Substitutions in a minibinder against a DUF302 domain-containing protein

A phenylalanine on a surface helix was the landmark of this site on the target, a bacterial DUF302 domain-containing protein. Two helices of a 90-residue minibinder lay around its ring and extended over the neighbouring strands and loops. All structures here, and every gain, loss or neutral effect, were computational estimates rather than measurements.

Target sequence: MESNDKYGIKRAVPLAFEEALEKTKEALKAEGFGVLTEIDLKAKFKEKLDEDFGSYVILGACNPQYAFEALGKDMDIGLLLPCNVVVYEENSSTVVAAIDAKKMLSVTGSDELEQFAGDVNEMLRRAIESI

Starting binder: GPLSPSEESFRAWVAENVAFLRRKLLQLRADEFVSPEDRAEAEELIAIADTGKVDEALVWTIMLRMAGIARRAYQRRQRRARALGLPPVQ

The predicted pose of the binder on its target:
């Protein structure tokens, strides 16, 4: 099945930004992800550059079970972890988008990691669709 | 008082991950390629998982220590295969 998005799964949701952000975190937790990082680009650009930017948050979502399997073989896999999920305002709606883990992990050349990536993609898809 | 829905969801997440990690630790403890030192660490991690006092940070700590044990065992398994002229182990 092909995605319509270049980098992954993308959905516009009929929620205000703050509510969409909270529901995204809840949906990720329900599918077994922990949120390890949260980067608020609006706040960062104002702080570092004194520039105004729209609401845009990057979440680093990671499933401990899949991280264990990957890190148990290769320390460099951290270059491809966590899975990024973005939440941002566009026009009068909020967009939630998650990385395609199969595309991301395809650079490893590992059939085992690509199998795990398929499972991760299904978890991410279900999380985004539940918002 | 009773836990809020988000507190219950978080506790469920912890419990699910602890159960997974414990199951994998038991497998590592039985793995012939795990060193005596790493087996002792696996036993320690099992004991921690069994306390019922695991929070989110401890889930990640246990996972990271387990990944190290697994990686060292995997490397030993690869070295054995190479020494026997076998292809890399998956």
């Amino acid at each position: 099945m092909e995605s319509n998005d270049k980098y992954g799964i993308k959905r516009a949701v009929p929620l205000a930004f703050e509510e969409a952000l909270e529901k995204t975190k809840e949906a990720l937790k329900a599918e077994g992800f922990g949120v390890l990082t949260e980067i608020d680009l609006k706040a960062k650009f104002k702080e570092k550059l004194d520039e105004d930017f729209g609401s845009y948050v990057i979440l680093g979502a990671c499933n401990p079970q899949y991280a264990f399997e990957a890190l148990g073989k290769d320390m460099d896999i951290g270059l491809l972890l966590p899975c990024n999920v973005v939440v941002y305002e566009e026009n009068s709606s909020t967009v939630v988008a998650a990385i395609d883990a199969k595309k991301m992990l395809s650079v490893t050349g590992s059939d085992e990691l690509e199998q795990f990536a398929g499972d991760v993609n299904e978890m991410l898809r279900r999380a985004i669709e539940s918002i | 008082g009773p836990l809020s829905p988000s507190e219950e969801s978080f506790r469920a997440w912890v419990a699910e991950n602890v159960a997974f990690l414990r199951r994998k630790l038991l497998q590592l403890r039985a793995d012939e390629f795990v060193s005596p030192e790493d087996r002792a660490e696996a036993e320690e991690l099992i004991a921690i998982a069994d306390t019922g006092k695991v929070d989110e940070a401890l889930v990640w700590t246990i996972m990271l220590r387990m990944a190290g044990i697994a990686r060292r065992a995997y490397q030993r398994r690869q070295r054995r295969a190479r020494a026997l002229g076998l292809p890399p182990v998956q």

At the start, binder helices 1 and 3 both met target Phe68 and Pro64. Helix 1 also reached target Lys29 and Gly32 to Gly34, while helix 3 ran from target Leu36 across to Leu71 and Met75. Each mutant was made from, and compared with, the best design so far, called the incumbent.

1. A67H put a histidine in binder helix 3, where alanine had rested against target Leu71. The substitution was predicted to render the binder far less potent at binding the target. The mutant could not be placed reliably on the target, so its contacts were unknown. The ring probably needed more room than this close approach allowed, and alanine stayed.

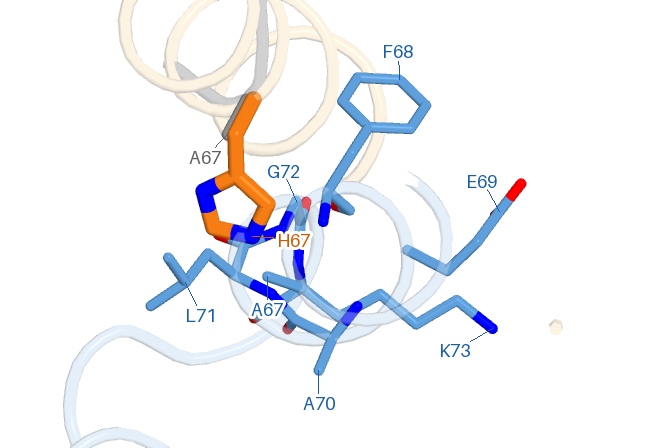
A67H laid onto the earlier pose, with the old side chain gray, the new one orange and target residues, including Phe68, Leu71 and Gly72, blue. Dashes in these pictures mark polar contacts in a single prediction; the discussion ignores those that don't recur across predictions.

2. E56K reversed the charge of a helix 3 glutamate that had only grazed target Lys29. The resulting binder was modelled as far looser than the incumbent and was set aside. No dependable pose emerged, although repulsion between the new lysine and target Lys29 was a plausible cause.

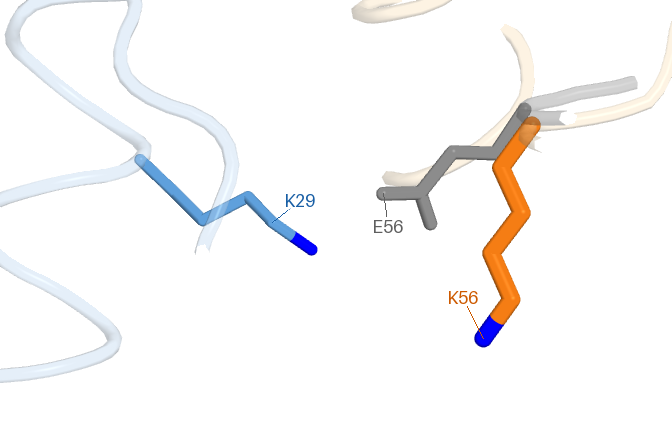
E56K overlaid on the earlier pose, beside target Lys29.

3. S9L replaced a helix 1 serine that had no lasting contact with the target. The binder bearing S9L was predicted to engage the target more tightly than the incumbent did, and took its place. Leucine lay against target Glu26, Lys29 and Ala30, probably burying the nonpolar parts of that helix face. Binder Ser6 gained a hydrogen bond to target Glu26, and binder Phe10 and Trp60 reached target Lys29 and Gly34, respectively. At the far end, binder Arg71 lost its hydrogen bond to target Leu71 and its contact with Lys73.

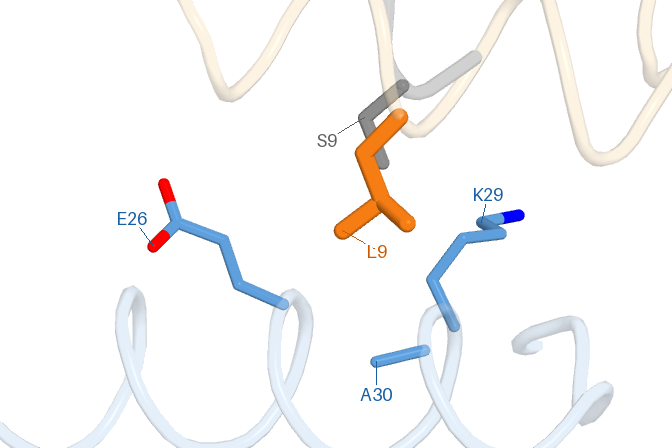
S9L with target Glu26, Lys29 and Ala30.

4. F20S removed a helix 1 ring that had lain against target Gln65 and Phe68. The model said that this weakened the interface, so phenylalanine was kept. Serine hydrogen-bonded to target Gln65 but did not reach Phe68, which binder Leu28 now touched. A small polar group may have been a poor neighbour for this partly nonpolar surface, despite new hydrogen bonds from binder Trp13 and Asn17.

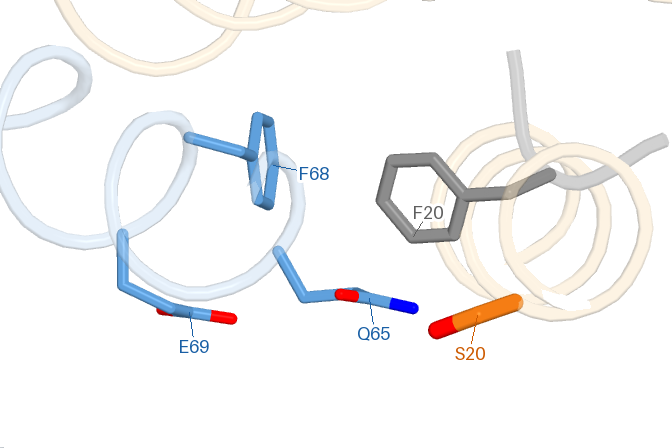
F20S with target Gln65, Phe68 and Glu69.

5. M66V exchanged a helix 3 methionine touching target Phe68 for a shorter, branched residue. Mutant and incumbent were predicted to bind about equally, and the incumbent stood. Valine still met target Phe68, suggesting that this contact did not require methionine's length.

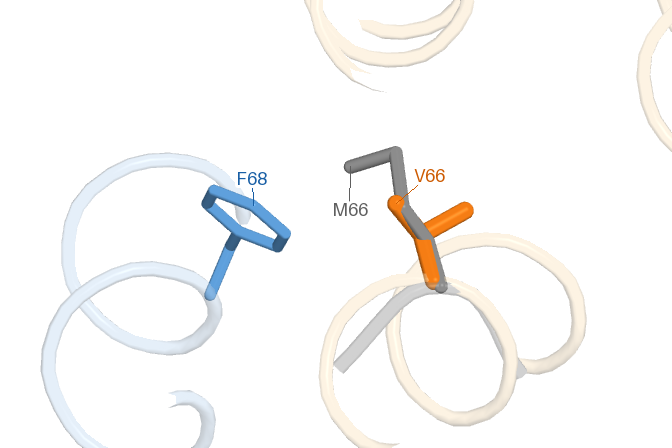
M66V beside target Phe68.

6. F10N placed an amide in helix 1, where phenylalanine had leaned on target Lys29. It rendered the binder more potent in the prediction and was carried forward with S9L. Asparagine hydrogen-bonded to target Lys29, and a polar partner probably suited the lysine's charged tip better than a ring did. The gain came even though binder Ser6 lost its bond to target Glu26 and binder Leu9 eased away from Lys29.

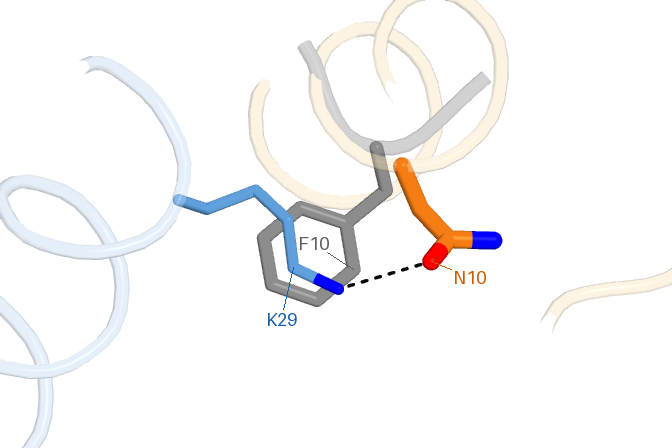
F10N beside target Lys29.

7. M66A cut the helix 3 methionine beside target Phe68 back to a methyl group. The result was computed to be a far tighter binder than the incumbent, and M66A joined S9L/F10N. Alanine still touched target Phe68, binder Leu21 now reached the same ring, and binder Asn17 hydrogen-bonded to target Gln65. Removing bulk may have let helix 1 settle closer, something the branched valine apparently had not allowed.

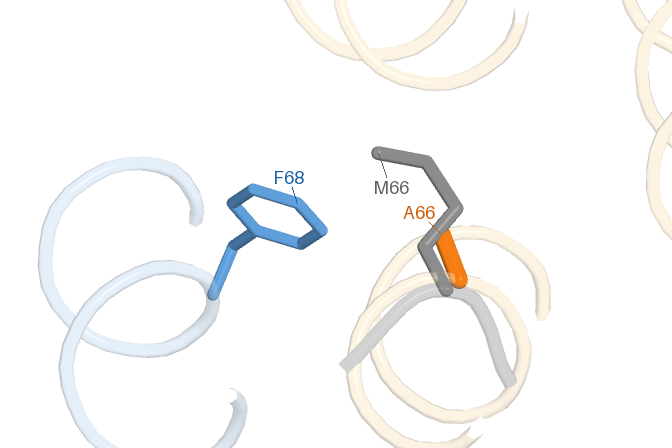
M66A beside target Phe68.

8. L21P introduced proline into helix 1, where leucine had contacted target Phe68. The binder bearing it was predicted to engage the target far less tightly, and it was dropped. Proline made no stable target contact, and binder Asn17, Val59 and Met63 lost their links to target Gln65, Pro64 and Ala67, respectively. Because proline cannot donate a backbone hydrogen bond, a distorted helix was the likely source of these wider losses.

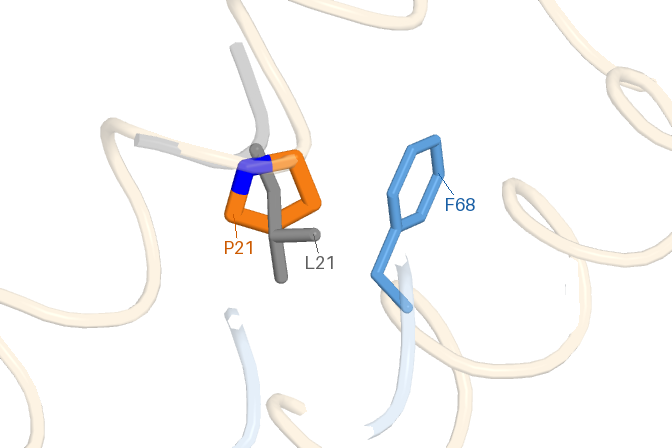
L21P with target Phe68.

9. F20A trimmed away the helix 1 ring lying on target Gln65 and Phe68. The model left the interface about as strong as before, and the incumbent remained. Alanine kept the contact with target Gln65, while binder Leu28 met target Phe68. The ring thus seemed dispensable here. Serine's poorer showing may have reflected its polarity, its lower helix propensity or the earlier background in which it was tried.

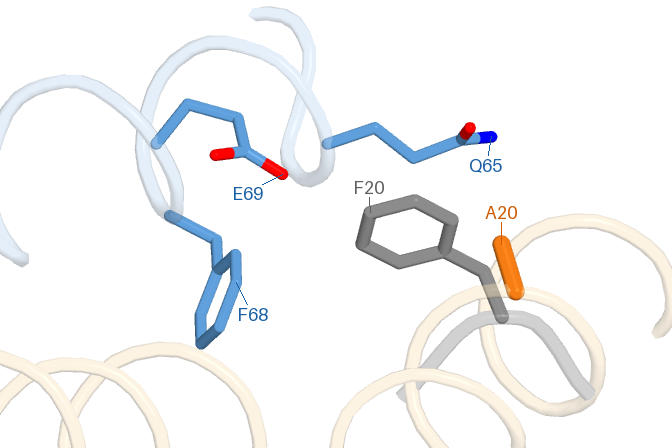
F20A with target Gln65, Phe68 and Glu69.

10. N17V replaced a helix 1 asparagine that had touched target Pro64 and hydrogen-bonded to Gln65. Set against the incumbent, the mutant was expected to bind about the same and was not adopted. Valine kept the Pro64 contact without the hydrogen bond, and binder Val59 lost touch with that target proline. The bond was probably worth little, since water competes for exposed amides.

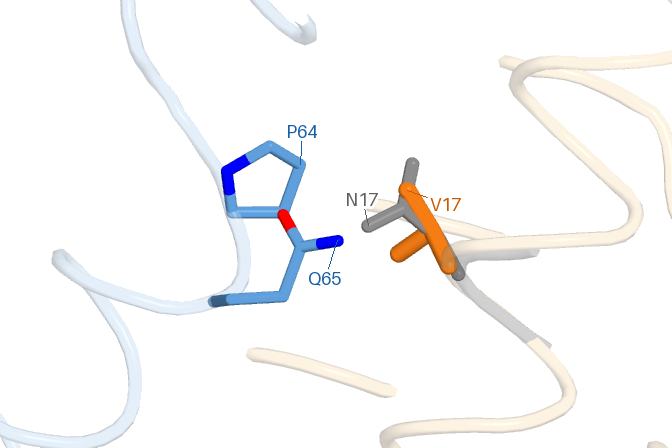
N17V with target Pro64 and Gln65.

11. L9F enlarged the helix 1 leucine that, in the incumbent, sat against target Glu26, Lys29 and Ala30. It was predicted to make the binder less potent, so leucine stayed. Phenylalanine touched the same residues, and the contacts did not explain the loss. A flat, rigid ring may simply have fitted this helix face less well.

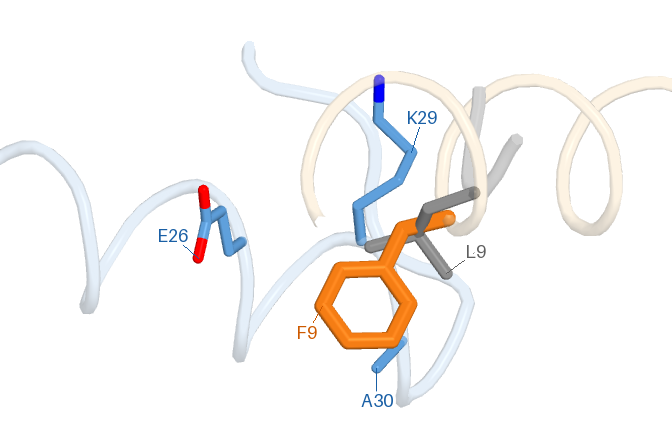
L9F with target Glu26, Lys29 and Ala30.

12. M63F altered a central helix 3 methionine nestled among target Pro64, Ala67, Phe68 and Leu71. The resulting binder was modelled as looser than the incumbent and was not kept. The ring retained those neighbours, but the hydrogen bonds from binder Asn17 to target Gln65 and from binder Arg71 to target Gly72 disappeared, as did binder Val59's contact. It probably propped the surfaces apart where flexible methionine had conformed, and new contacts from binder Ser6 and Glu16 did not compensate.

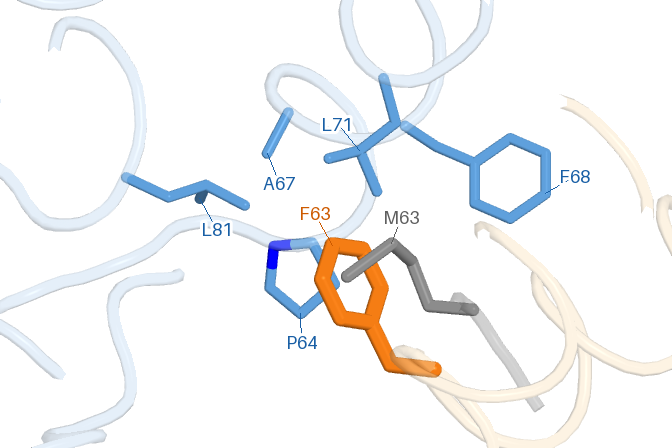
M63F among target Pro64, Ala67, Phe68, Leu71 and Leu81.

13. F20Y added a hydroxyl to the helix 1 ring touching target Gln65 and Phe68. The binder bearing it was predicted to engage about as tightly as the incumbent, which stood. Tyrosine stayed on target Gln65 and traded the Phe68 contact for a hydrogen bond to target Glu69, apparently an even exchange.

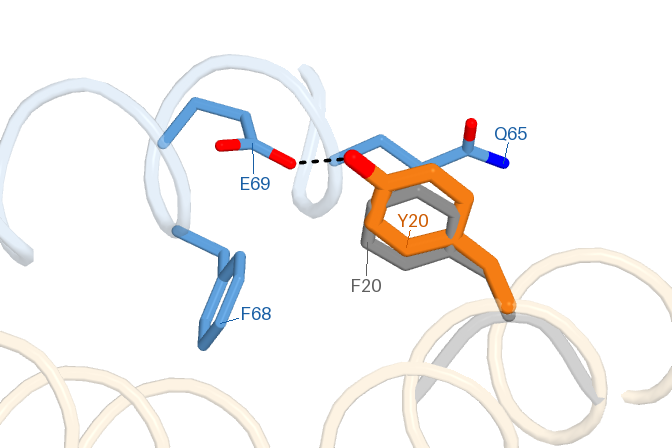
F20Y with target Gln65, Phe68 and Glu69.

14. W13I replaced a helix 1 tryptophan that had spanned target Lys29, Gly32, Phe33, Gly34 and Pro64 and hydrogen-bonded to the Gly32 backbone. The model said that this greatly weakened the interface, and tryptophan was retained. Isoleucine reached only target Ala30 and Gly32. Target Lys29 lost both its hydrogen bond from binder Asn10 and a salt bridge that binder Glu56 made in the incumbent. The indole therefore appeared to position its neighbours as well as cover the target backbone.

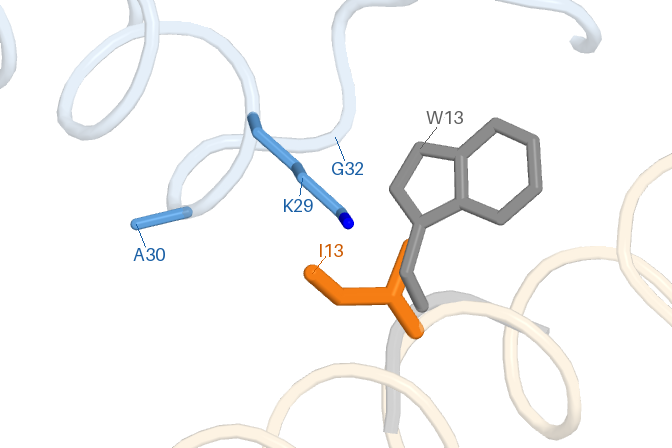
W13I with target Lys29, Ala30 and Gly32, the old binder laid onto the new pose.

15. A83R changed an alanine near the end of helix 3, away from the target. In the predicted comparison, mutant and incumbent bound about the same, so nothing was carried forward. Arginine also found no lasting partner, presumably because it was too distant.

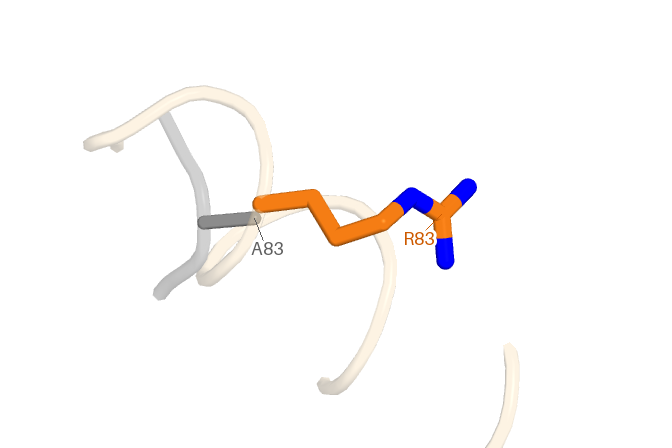
A83R, with no target residue near enough to be drawn.

16. L21F put an aromatic ring in place of the helix 1 leucine on target Phe68. It rendered the modelled binder neither clearly more nor clearly less potent, and leucine stayed. Phenylalanine touched both target Pro64 and Phe68, and binder Glu16 hydrogen-bonded to target Gln65. There seemed to be room for a larger residue, though the added contacts brought no predicted benefit.

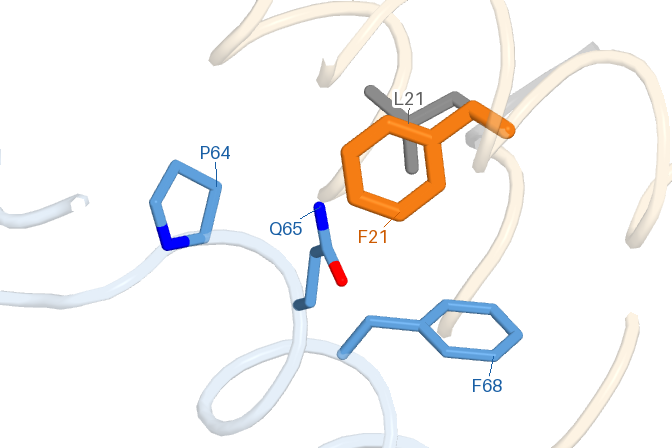
L21F with target Pro64, Gln65 and Phe68.

17. W60E placed an acid in helix 3, where tryptophan had covered target Gly34, Leu36, Cys62 and Pro64. The result was a looser binder by prediction, and the incumbent held. Glutamate touched only target Leu36, and binder Met63 lost contact with target Leu71. A smaller, charged side chain was probably poor cover for this largely nonpolar patch.

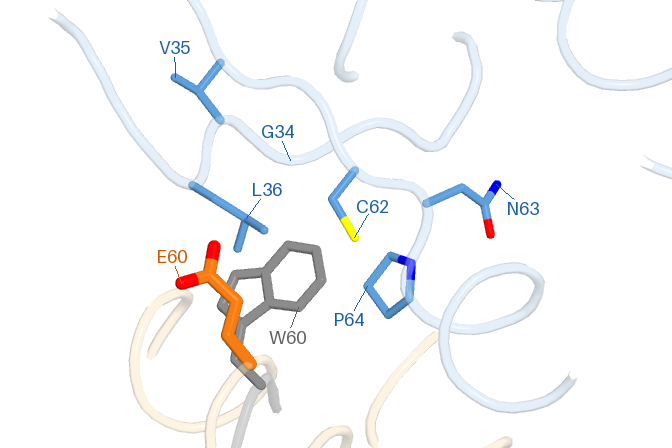
W60E with target Gly34 to Leu36 and Cys62 to Pro64.

18. W13D put aspartate in place of the helix 1 tryptophan that lay across target Lys29, Gly32 to Gly34 and Pro64. The binder bearing it was computed to engage far less tightly than the incumbent and was discarded. Aspartate only brushed target Lys29 and Gly32, binder Glu56 lost its salt bridge, and binder Leu9 and Trp60 each lost some packing. As with isoleucine, the likely cause was the missing indole surface and its hydrogen bond donor.

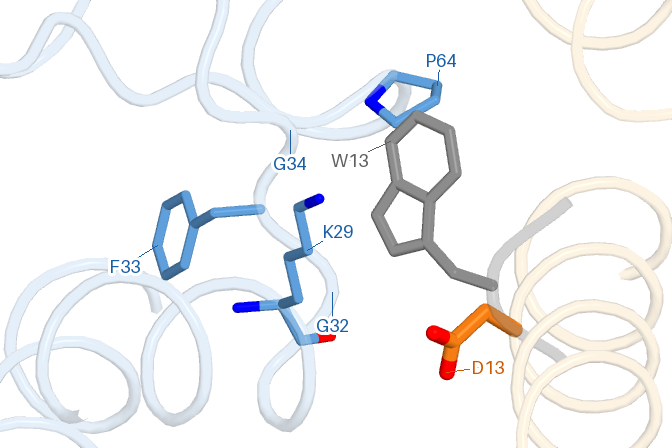
W13D with target Lys29, Gly32, Phe33, Gly34 and Pro64.

The best design was S9L/F10N/M66A, which had a confidently modelled interface and was predicted to bind far better than the start.

Final binder: GPLSPSEELNRAWVAENVAFLRRKLLQLRADEFVSPEDRAEAEELIAIADTGKVDEALVWTIMLRAAGIARRAYQRRQRRARALGLPPVQ

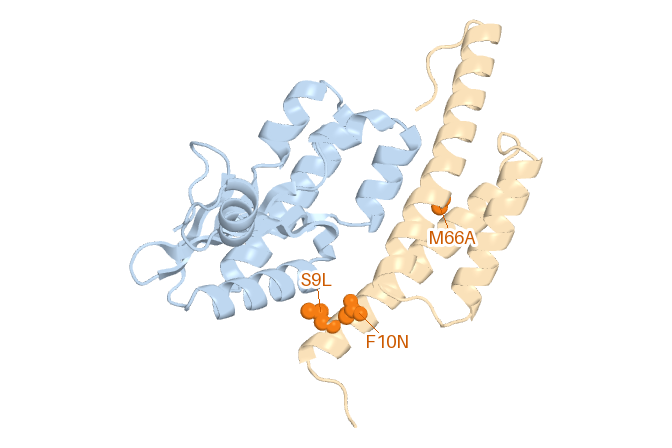
The final complex, with the target pale blue, the binder pale orange and the S9L/F10N/M66A side chains as orange spheres.

The predictions favored a binder anchored by two tryptophans, Trp13 over the target backbone around Gly32 and Trp60 over target Leu36, Cys62 and Pro64. Near target Lys29, they favored an aliphatic leucine at binder position 9, a hydrogen-bonding asparagine at 10 and an acid at 56. Around target Phe68 and Leu71, they preferred flexible methionine at binder position 63, alanines at 66 and 67, and a helix-compatible hydrophobic residue at 21. Binder position 17 tolerated valine, and position 20 tolerated alanine or tyrosine, although serine there fared worse in an earlier background.

The largest predicted penalties came from replacing binder Trp13, adding bulk at 67, putting a positive charge at 56 or placing proline at 21. Phenylalanine at 9 or 63 and an acid at 60 were also disfavored. Overall, the models preferred broad rings over the target's glycine-containing loop and strands, and small or pliable side chains where helix 3 passed closest to the helix carrying target Phe68.